Interviewer: What is the target?

Designer: A glutaredoxin from a plant of the fabid group. The binder is a 63-residue minibinder that meets it with two helices. Every structure and outcome here is a computed prediction, untested by experiment.

Interviewer: The target sequence is: MQEAIPYRTNWLSAGSRDPPVVIKMVSENAVIVFGKRGCCMCHVVKRLLLGLGVNPVVYEVEEDGEVKVIEELTRMVGLEDGSRSSSVQFPAVFVGGKLFGGLERVMATHISGELVPILKDAGALWL

The starting binder is: DDDDDKKERKKEKIKEYKKMIKDVYKEVKEEYKEKNGDDDEIEEIERVFEEIMKMLDKLADKA

Predicted structure:
């Protein structure tokens, strides 16, 4: 009962359950971008991050897997937020294991000067 | 004076984004032409990049 409470999230890998692949990918990479196969916006996000000196992992989801991956990502994000969050939209950028946003958010925070410090704190940027 | 520096850096970033988006558009368009040569997919690519440019314009106006 209490052990299922979200504040014990470090518990979820205590050696019995295989987490969904998306959870593992998000936790293992400082920056990962989820997007549709052939997505032009994903190309822009990747190019932007490469220009900053960040080499993100880009996971391109096949058409038949998009709904499932979106549901998995939404569930993962919703556990922190009490499951009232709107669904995750592609491209979905994760920084430091947390949903950051899409292309517009990446551009907005870079223009405002907030993005580079966030990337450094996540260990994604060495300069 | 430091406000002026921030505004100038912001305008520079927006110019860099416009150039980068145009370069990516050109690269994606060429890649799709080599692969398929399908005019319908090229029109979809154009539409998506127009949306991206609108996002940037909105961000520039908020600045």
């Amino acid at each position: 009962m209490q052990e299922a409470i979200p504040y014990r999230t470090n518990w979820l890998s205590a050696g019995s359950r295989d987490p969904p692949v998306v959870i593992k990918m998000v936790s293992e990479n400082a920056v990962i971008v989820f997007g549709k196969r052939g997505c032009c916006m994903c190309h822009v996000v990747k190019r932007l991050l490469l220009g900053l000196g960040v080499n993100p992992v880009v996971y391109e989801v096949e058409e038949d897997g998009e709904v499932k991956v979106i549901e998995e990502l939404t569930r993962m994000v919703g556990l922190e937020d009490g499951s009232r969050s709107s669904s995750v939209q592609f491209p979905a950028v994760f920084v430091g294991g947390k949903l950051f946003g899409g292309l517009e958010r990446v551009m907005a925070t870079h223009i405002s000067g907030e993005l580079v410090p966030i990337l450094k704190d996540a260990g994604a940027l060495w300069l | 004076d430091d406000d002026d520096d921030k505004k100038e850096r912001k305008k520079e970033k927006i110019k860099e984004y416009k150039k980068m988006i145009k370069d990516v558009y050109k690269e994606v368009k060429e890649e799709y032409k080599e692969k398929n040569g399908d005019d319908d997919e090229i029109e979809e690519i154009e539409r998506v990049f127009e949306e991206i440019m609108k996002m940037l314009d909105k961000l520039a106006d908020k600045a």

Where is the site?

Designer: One side is the target's Gly38 and Cys39 loop and the helix bearing Cys40, Met41, His43, Val44, Arg47 and Leu48. The other is helical too, with Leu103, Glu104, Met107, Ala108, His110 and Ile111.

Interviewer: Each trial changes the binder and is compared with the working design, the best so far. What does Val48Ile + Leu56Lys do?

Designer: In helix 2, Val48 rests on target Cys40 and Met41, and Leu56 grazes target Met107 and Ile111. Predicted affinity decreases. Ile48 keeps the same partners, but Lys56 only brushes Met107, and binder Met55 loses that residue. A charge may be unwelcome beside this nonpolar patch.

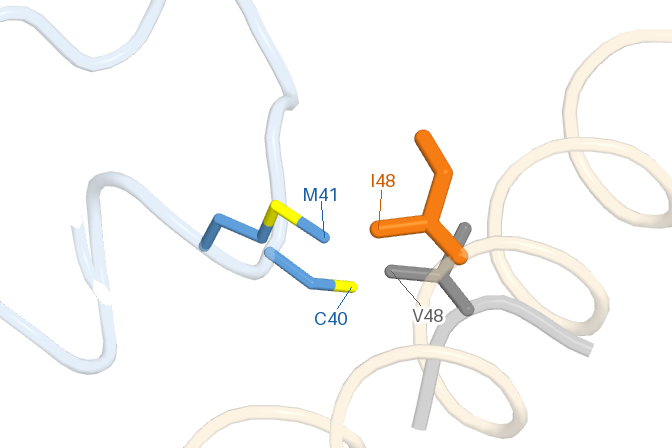
Val48Ile beside target Cys40 and Met41, with the old side chain gray, the new one orange and target residues blue. Throughout, dashed lines are the polar contacts of just the one model drawn; only those that persist from model to model count as bonds in the text.

Interviewer: And Tyr32Ile + Leu59Asp?

Designer: Tyr32, in helix 1, hydrogen-bonds to the target's Gly38 backbone; Leu59, in helix 2, lies against target Met107, Ala108 and Ile111. The pair underperforms in silico, with no reliable placement of the binder. Putting a carboxylate against hydrophobic residues is a plausible cause.

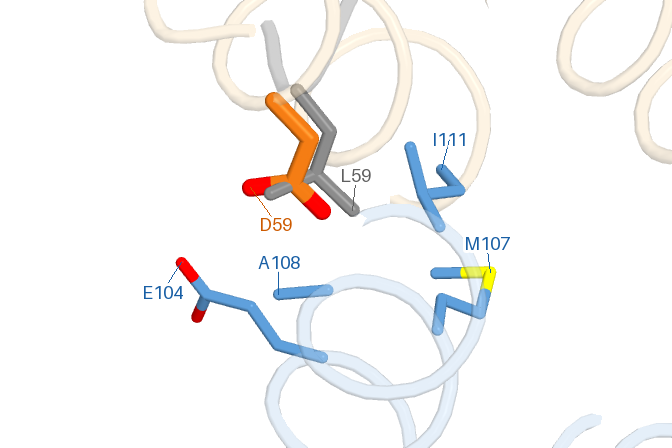
Leu59Asp with target Glu104, Met107, Ala108 and Ile111.

Interviewer: What about Glu51Val?

Designer: Glu51, in helix 2, has no lasting target contact. Predicted affinity is essentially unchanged. Val51 reaches target Met41 while binder Met20 loses target Arg47, perhaps an even trade.

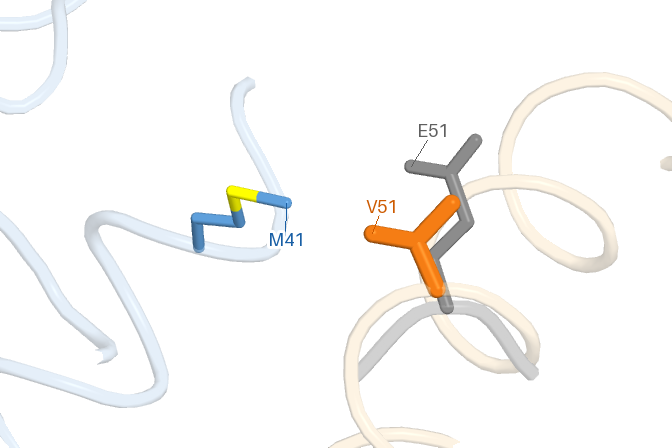
Glu51Val near target Met41.

Interviewer: How does Val28Met + Val48Glu fare?

Designer: Val28, in helix 1, touches target His43, and Val48 sits on target Cys40 and Met41. This is predicted to improve binding and becomes the working design. Met28 extends to target Gly38, Cys39 and Cys40 while keeping His43. Glu48 touches both cysteines and hydrogen-bonds to the Cys40 backbone. Longer reach and a polar anchor could each help, and the trial cannot separate them.

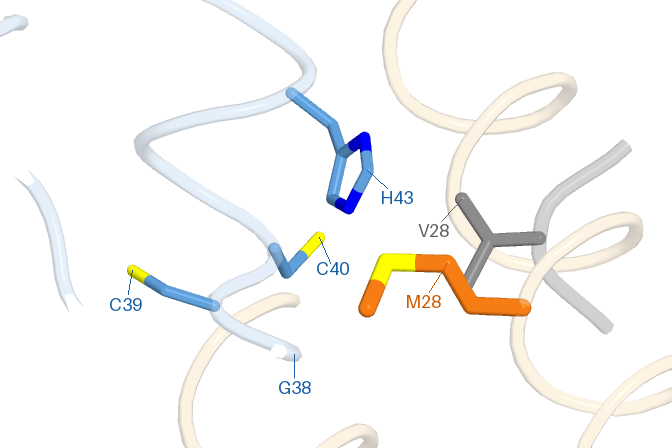
Val28Met with target Gly38, Cys39, Cys40 and His43.

Interviewer: What happens with Glu48Tyr + Glu51Pro?

Designer: Glu48 holds that backbone bond, and Glu51 now leans on target Met41. Predicted affinity decreases. Tyr48 covers target Cys39, Cys40 and Met41 without the bond, and Pro51 hardly meets Met41. The lost bond may matter, as may proline's tendency to disrupt helices.

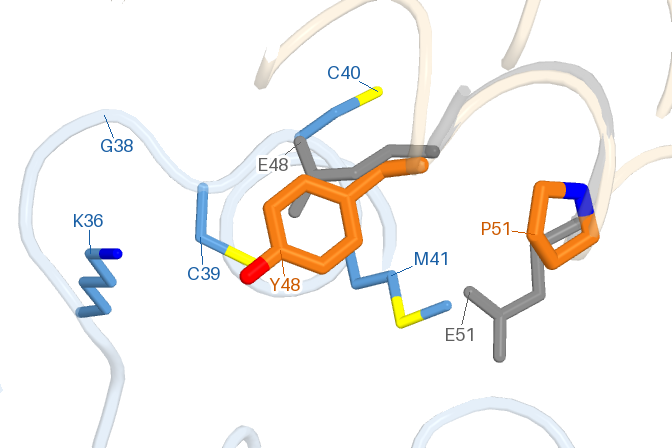
Glu48Tyr + Glu51Pro near target Cys39, Cys40 and Met41.

Interviewer: And Tyr32Ser?

Designer: In the working design, Tyr32 no longer holds the target steadily. The change is neutral in silico. Ser32 makes no stable contact either, so the ring seems dispensable here.

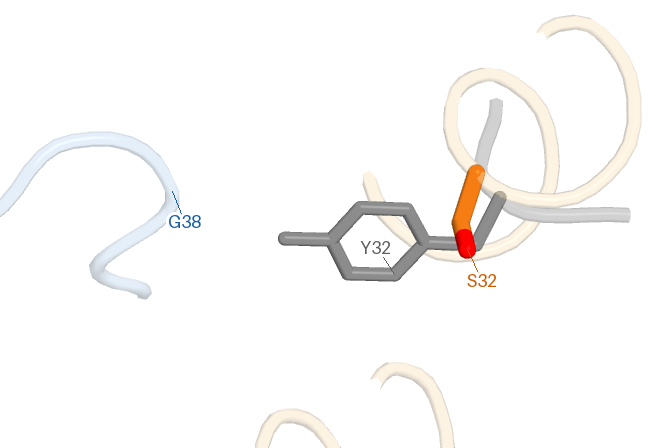
Tyr32Ser near target Gly38.

Interviewer: What does Val24Ser do?

Designer: Val24, in helix 1, lies against target Val44 and Arg47. Predicted affinity holds about level. Ser24 only skims those and His43, but binder Ile45 and Phe49 pick up target Cys40, which may compensate.

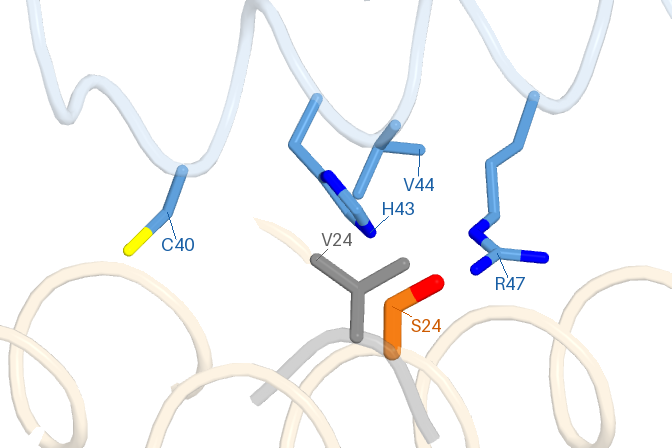
Val24Ser with target Cys40, His43, Val44 and Arg47.

Interviewer: What about Glu44Arg?

Designer: The binder's Glu44, in helix 2, has no consistent partner on the target. Predicted affinity increases, and the change is kept. Arg44 hydrogen-bonds to the target's Gly38 backbone. Arginine is long and can donate to a carbonyl, which glutamate normally cannot, and that probably explains the gain.

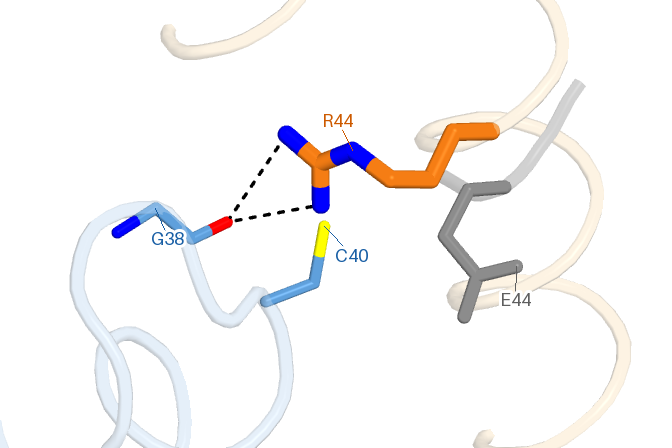
Glu44Arg with target Gly38 and Cys40.

Interviewer: And Lys54Arg + Leu59Phe?

Designer: Lys54, in helix 2, makes no regular target contact; Leu59 nestles against target Glu104, Met107, Ala108 and Ile111. The combination is predicted to impair binding. Arg54 finds no partner, and Phe59 loses Ile111. A rigid ring may fit this spot less well than leucine.

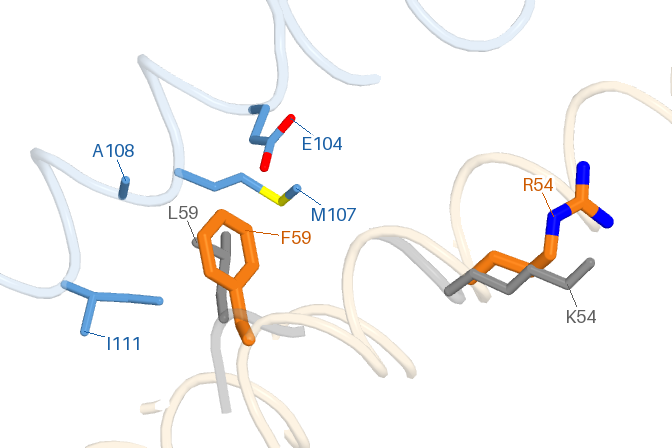
Lys54Arg + Leu59Phe, with target Glu104, Met107, Ala108 and Ile111.

Interviewer: How does Tyr32Phe + Ile45Leu fare?

Designer: Tyr32 is unengaged, and Ile45, in helix 2, touches target Cys40. The variant performs about equally in silico. Phe32 brushes target Gly38 and Leu45 keeps Cys40, so these conservative swaps seem to alter little.

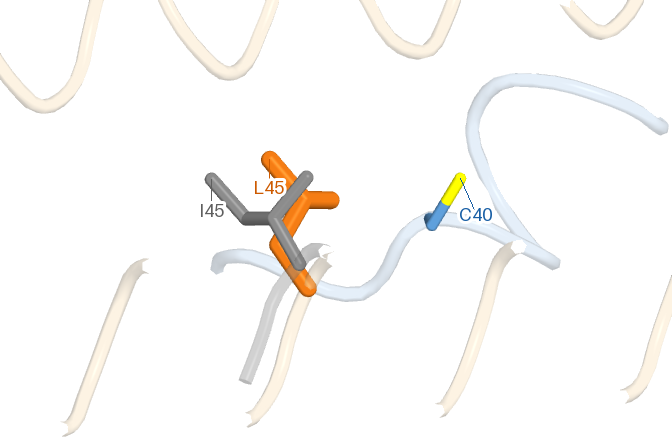
Ile45Leu beside target Cys40.

Interviewer: What about Lys10Leu + Met28Gln?

Designer: Lys10, in helix 1, rests on target Ile111, and Met28 on target Gly38, Cys40 and His43. Predicted affinity barely moves. Leu10 just grazes Ile111 and Gln28 keeps only His43. The contacts don't explain why these losses cost so little.

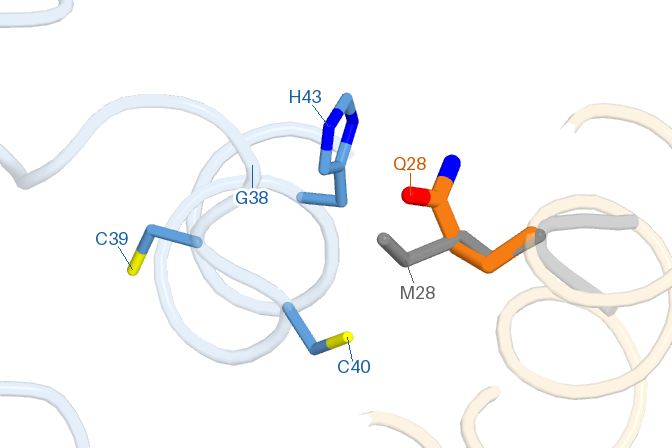
Met28Gln with target Gly38, Cys39, Cys40 and His43.

Interviewer: And Met28Arg + Phe49Gln?

Designer: Met28 has those same partners, and Phe49, in helix 2, covers target Cys40 and Val44. This underperforms in silico. Arg28 retains target Cys40 and His43, but Gln49 disengages, and binder Glu48 and Ile52 both lose Cys40, backbone bond included. The ring may support that whole cluster, though Arg28 could share the blame.

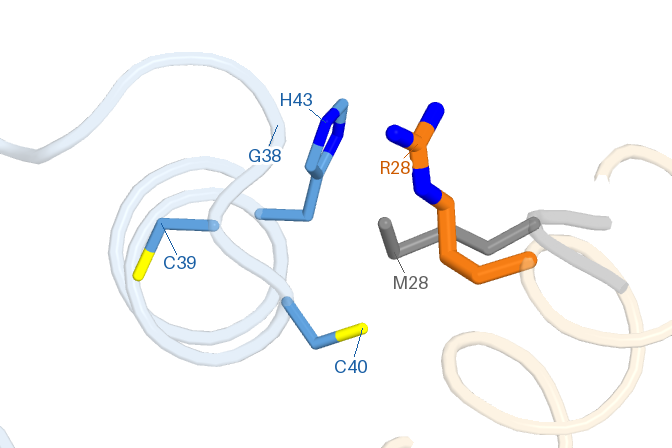
Met28Arg with target Gly38, Cys39, Cys40 and His43.

Interviewer: What happens with Val24His + Glu48Met?

Designer: Val24 sits against target His43, Val44 and Arg47, while Glu48 bonds to the target's Cys40 backbone. Predicted affinity decreases sharply, and the binder has no dependable bound position. Histidine may crowd a spot where valine and serine fit, and methionine cannot replace glutamate's hydrogen bond. Either could be responsible.

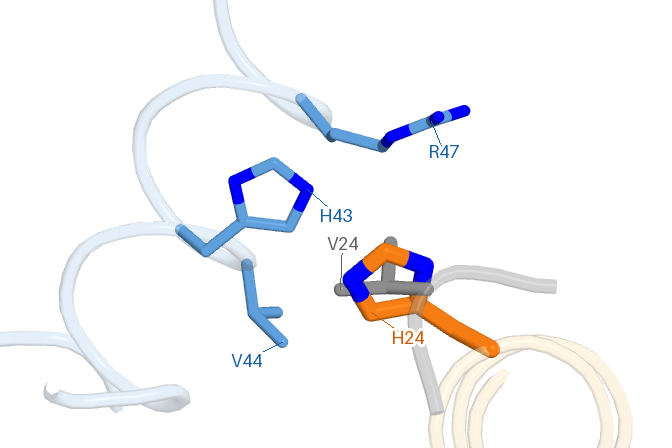
Val24His with target His43, Val44 and Arg47.

Interviewer: And Tyr17Leu + Asp23Glu?

Designer: Both are in helix 1. Tyr17 contacts target Leu48, Met107, His110 and Ile111, hydrogen-bonding to His110; Asp23 has no steady partner. The pair is predicted to improve binding greatly and joins the working design. Leu17 keeps the packing without the bond, Glu23 forms a salt bridge with target Arg47, and binder Leu56 gains target Met107. Leucine may seat better in the hydrophobic patch, and glutamate's extra carbon probably brings Arg47 within reach. Neither change is tested alone.

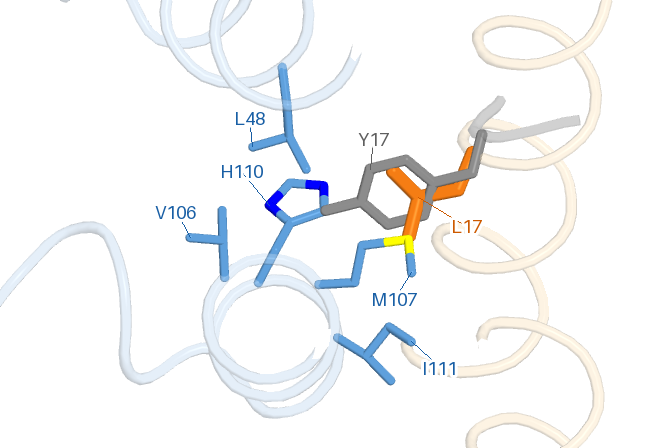
Tyr17Leu with target Leu48, Met107, His110 and Ile111.

Interviewer: What does Lys13Arg + Leu59Phe do?

Designer: Lys13, in helix 1, lies along target His110 and Ile111 and bonds to the His110 backbone. Leu59 touches target Glu104, Met107, Ala108 and Ile111. Predicted affinity decreases. Arg13 bonds to the Ile111 backbone instead. Phe59 keeps all of leucine's partners this time, but binder Leu56 loses Met107. Both trials with Phe59 fall behind, suggesting an awkward shape.

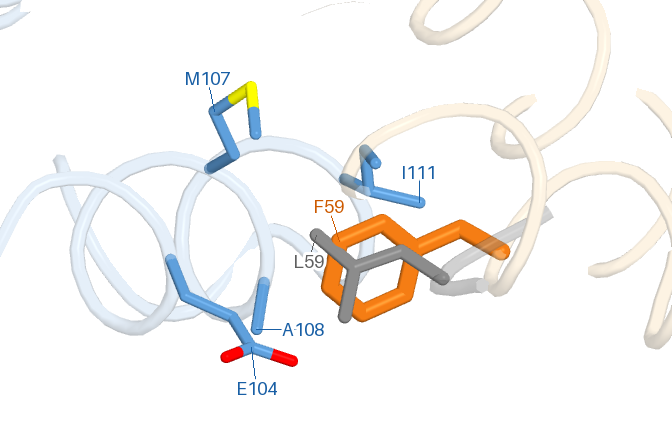
Leu59Phe with target Glu104, Met107, Ala108 and Ile111.

Interviewer: What about Lys13Arg + Ile21Val?

Designer: Lys13 has its bond to target His110, and Ile21, in helix 1, lightly touches target Val44 and Met107. No clear change in binding is predicted. Arg13 again switches to the Ile111 backbone, and Val21 only brushes Val44. Arginine thus seems tolerated, which points toward Phe59 in the previous trial.

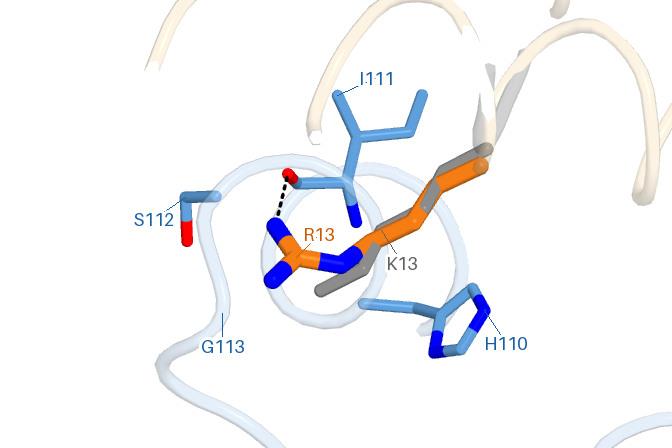
Lys13Arg with target His110, Ile111, Ser112 and Gly113.

Interviewer: And Lys10Met + Lys13Arg?

Designer: Both lysines touch target Ile111, and Lys13 also holds target His110. In silico, it is roughly a tie. Met10 keeps Ile111, and Arg13 makes the same switch. Methionine presumably substitutes for lysine's hydrocarbon stem.

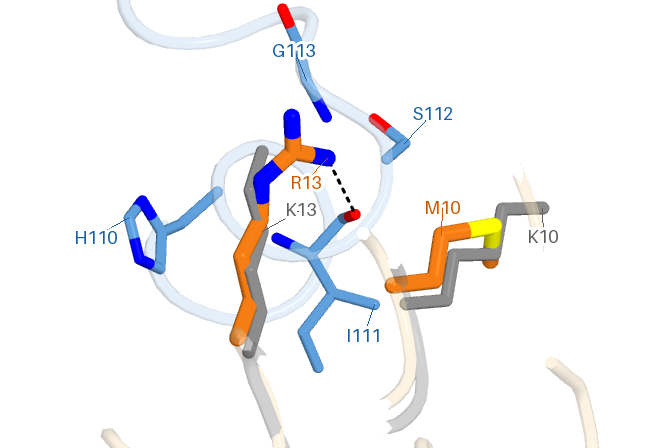
Lys10Met + Lys13Arg near target His110 and Ile111.

Interviewer: How does Lys29Arg + Ile52Met fare?

Designer: Lys29, in helix 1, has no stable target contact; Ile52, in helix 2, meets target Cys40, Met41 and Leu103. Predicted affinity stays much the same. Arg29 remains unengaged. Met52 adds target Val44, but binder Phe49 loses Cys40 and Val44, so the packing may simply be redistributed.

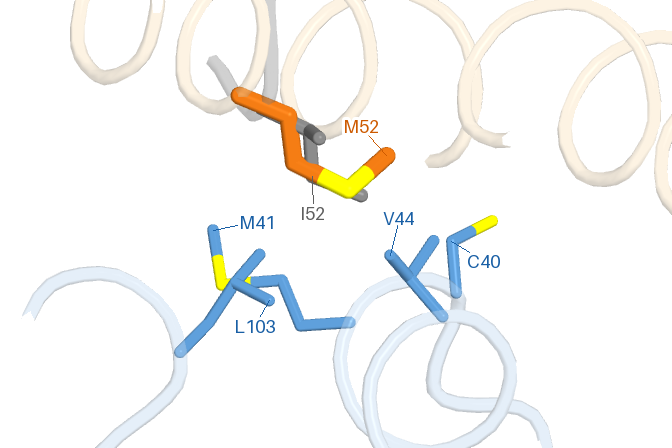
Ile52Met with target Cys40, Met41, Val44 and Leu103.

Interviewer: Which design is best overall?

Designer: The one carrying Tyr17Leu + Asp23Glu + Val28Met + Glu44Arg + Val48Glu. It far outperforms the start in silico, with a confidently predicted interface.

Its sequence is: DDDDDKKERKKEKIKELKKMIKEVYKEMKEEYKEKNGDDDEIERIEREFEEIMKMLDKLADKA

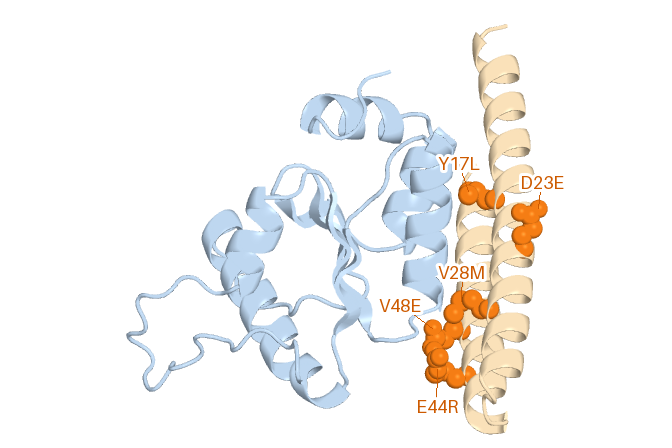
The final complex, with the target pale blue, the binder pale orange and side chains that differ from the start as orange spheres.

Interviewer: What does this target want from a binder?

Designer: The predictions favor a hydrophobic core with polar anchors around it. Binder Leu17 and Leu59 cover the target's Met107 and Ile111 patch, while Met20, Phe49, Ile52 and Met55 pack across target Cys40, Met41, Val44, Leu48 and Leu103. Position 24 suits a small side chain, and methionine or glutamine serves at 28.

At the rim, they favor binder Arg44 and Glu48 bonding to the backbone of target Gly38 and Cys40, and binder Glu23 and Glu27 pairing with target Arg47. Lysine or arginine at binder position 13 can reach the backbone around target His110.

They lean against aspartate or phenylalanine at binder position 59, lysine at 56, glutamine at 49, proline at 51, histidine at 24 and giving up Glu48. Each of those comes from paired changes, so the individual blame remains an inference.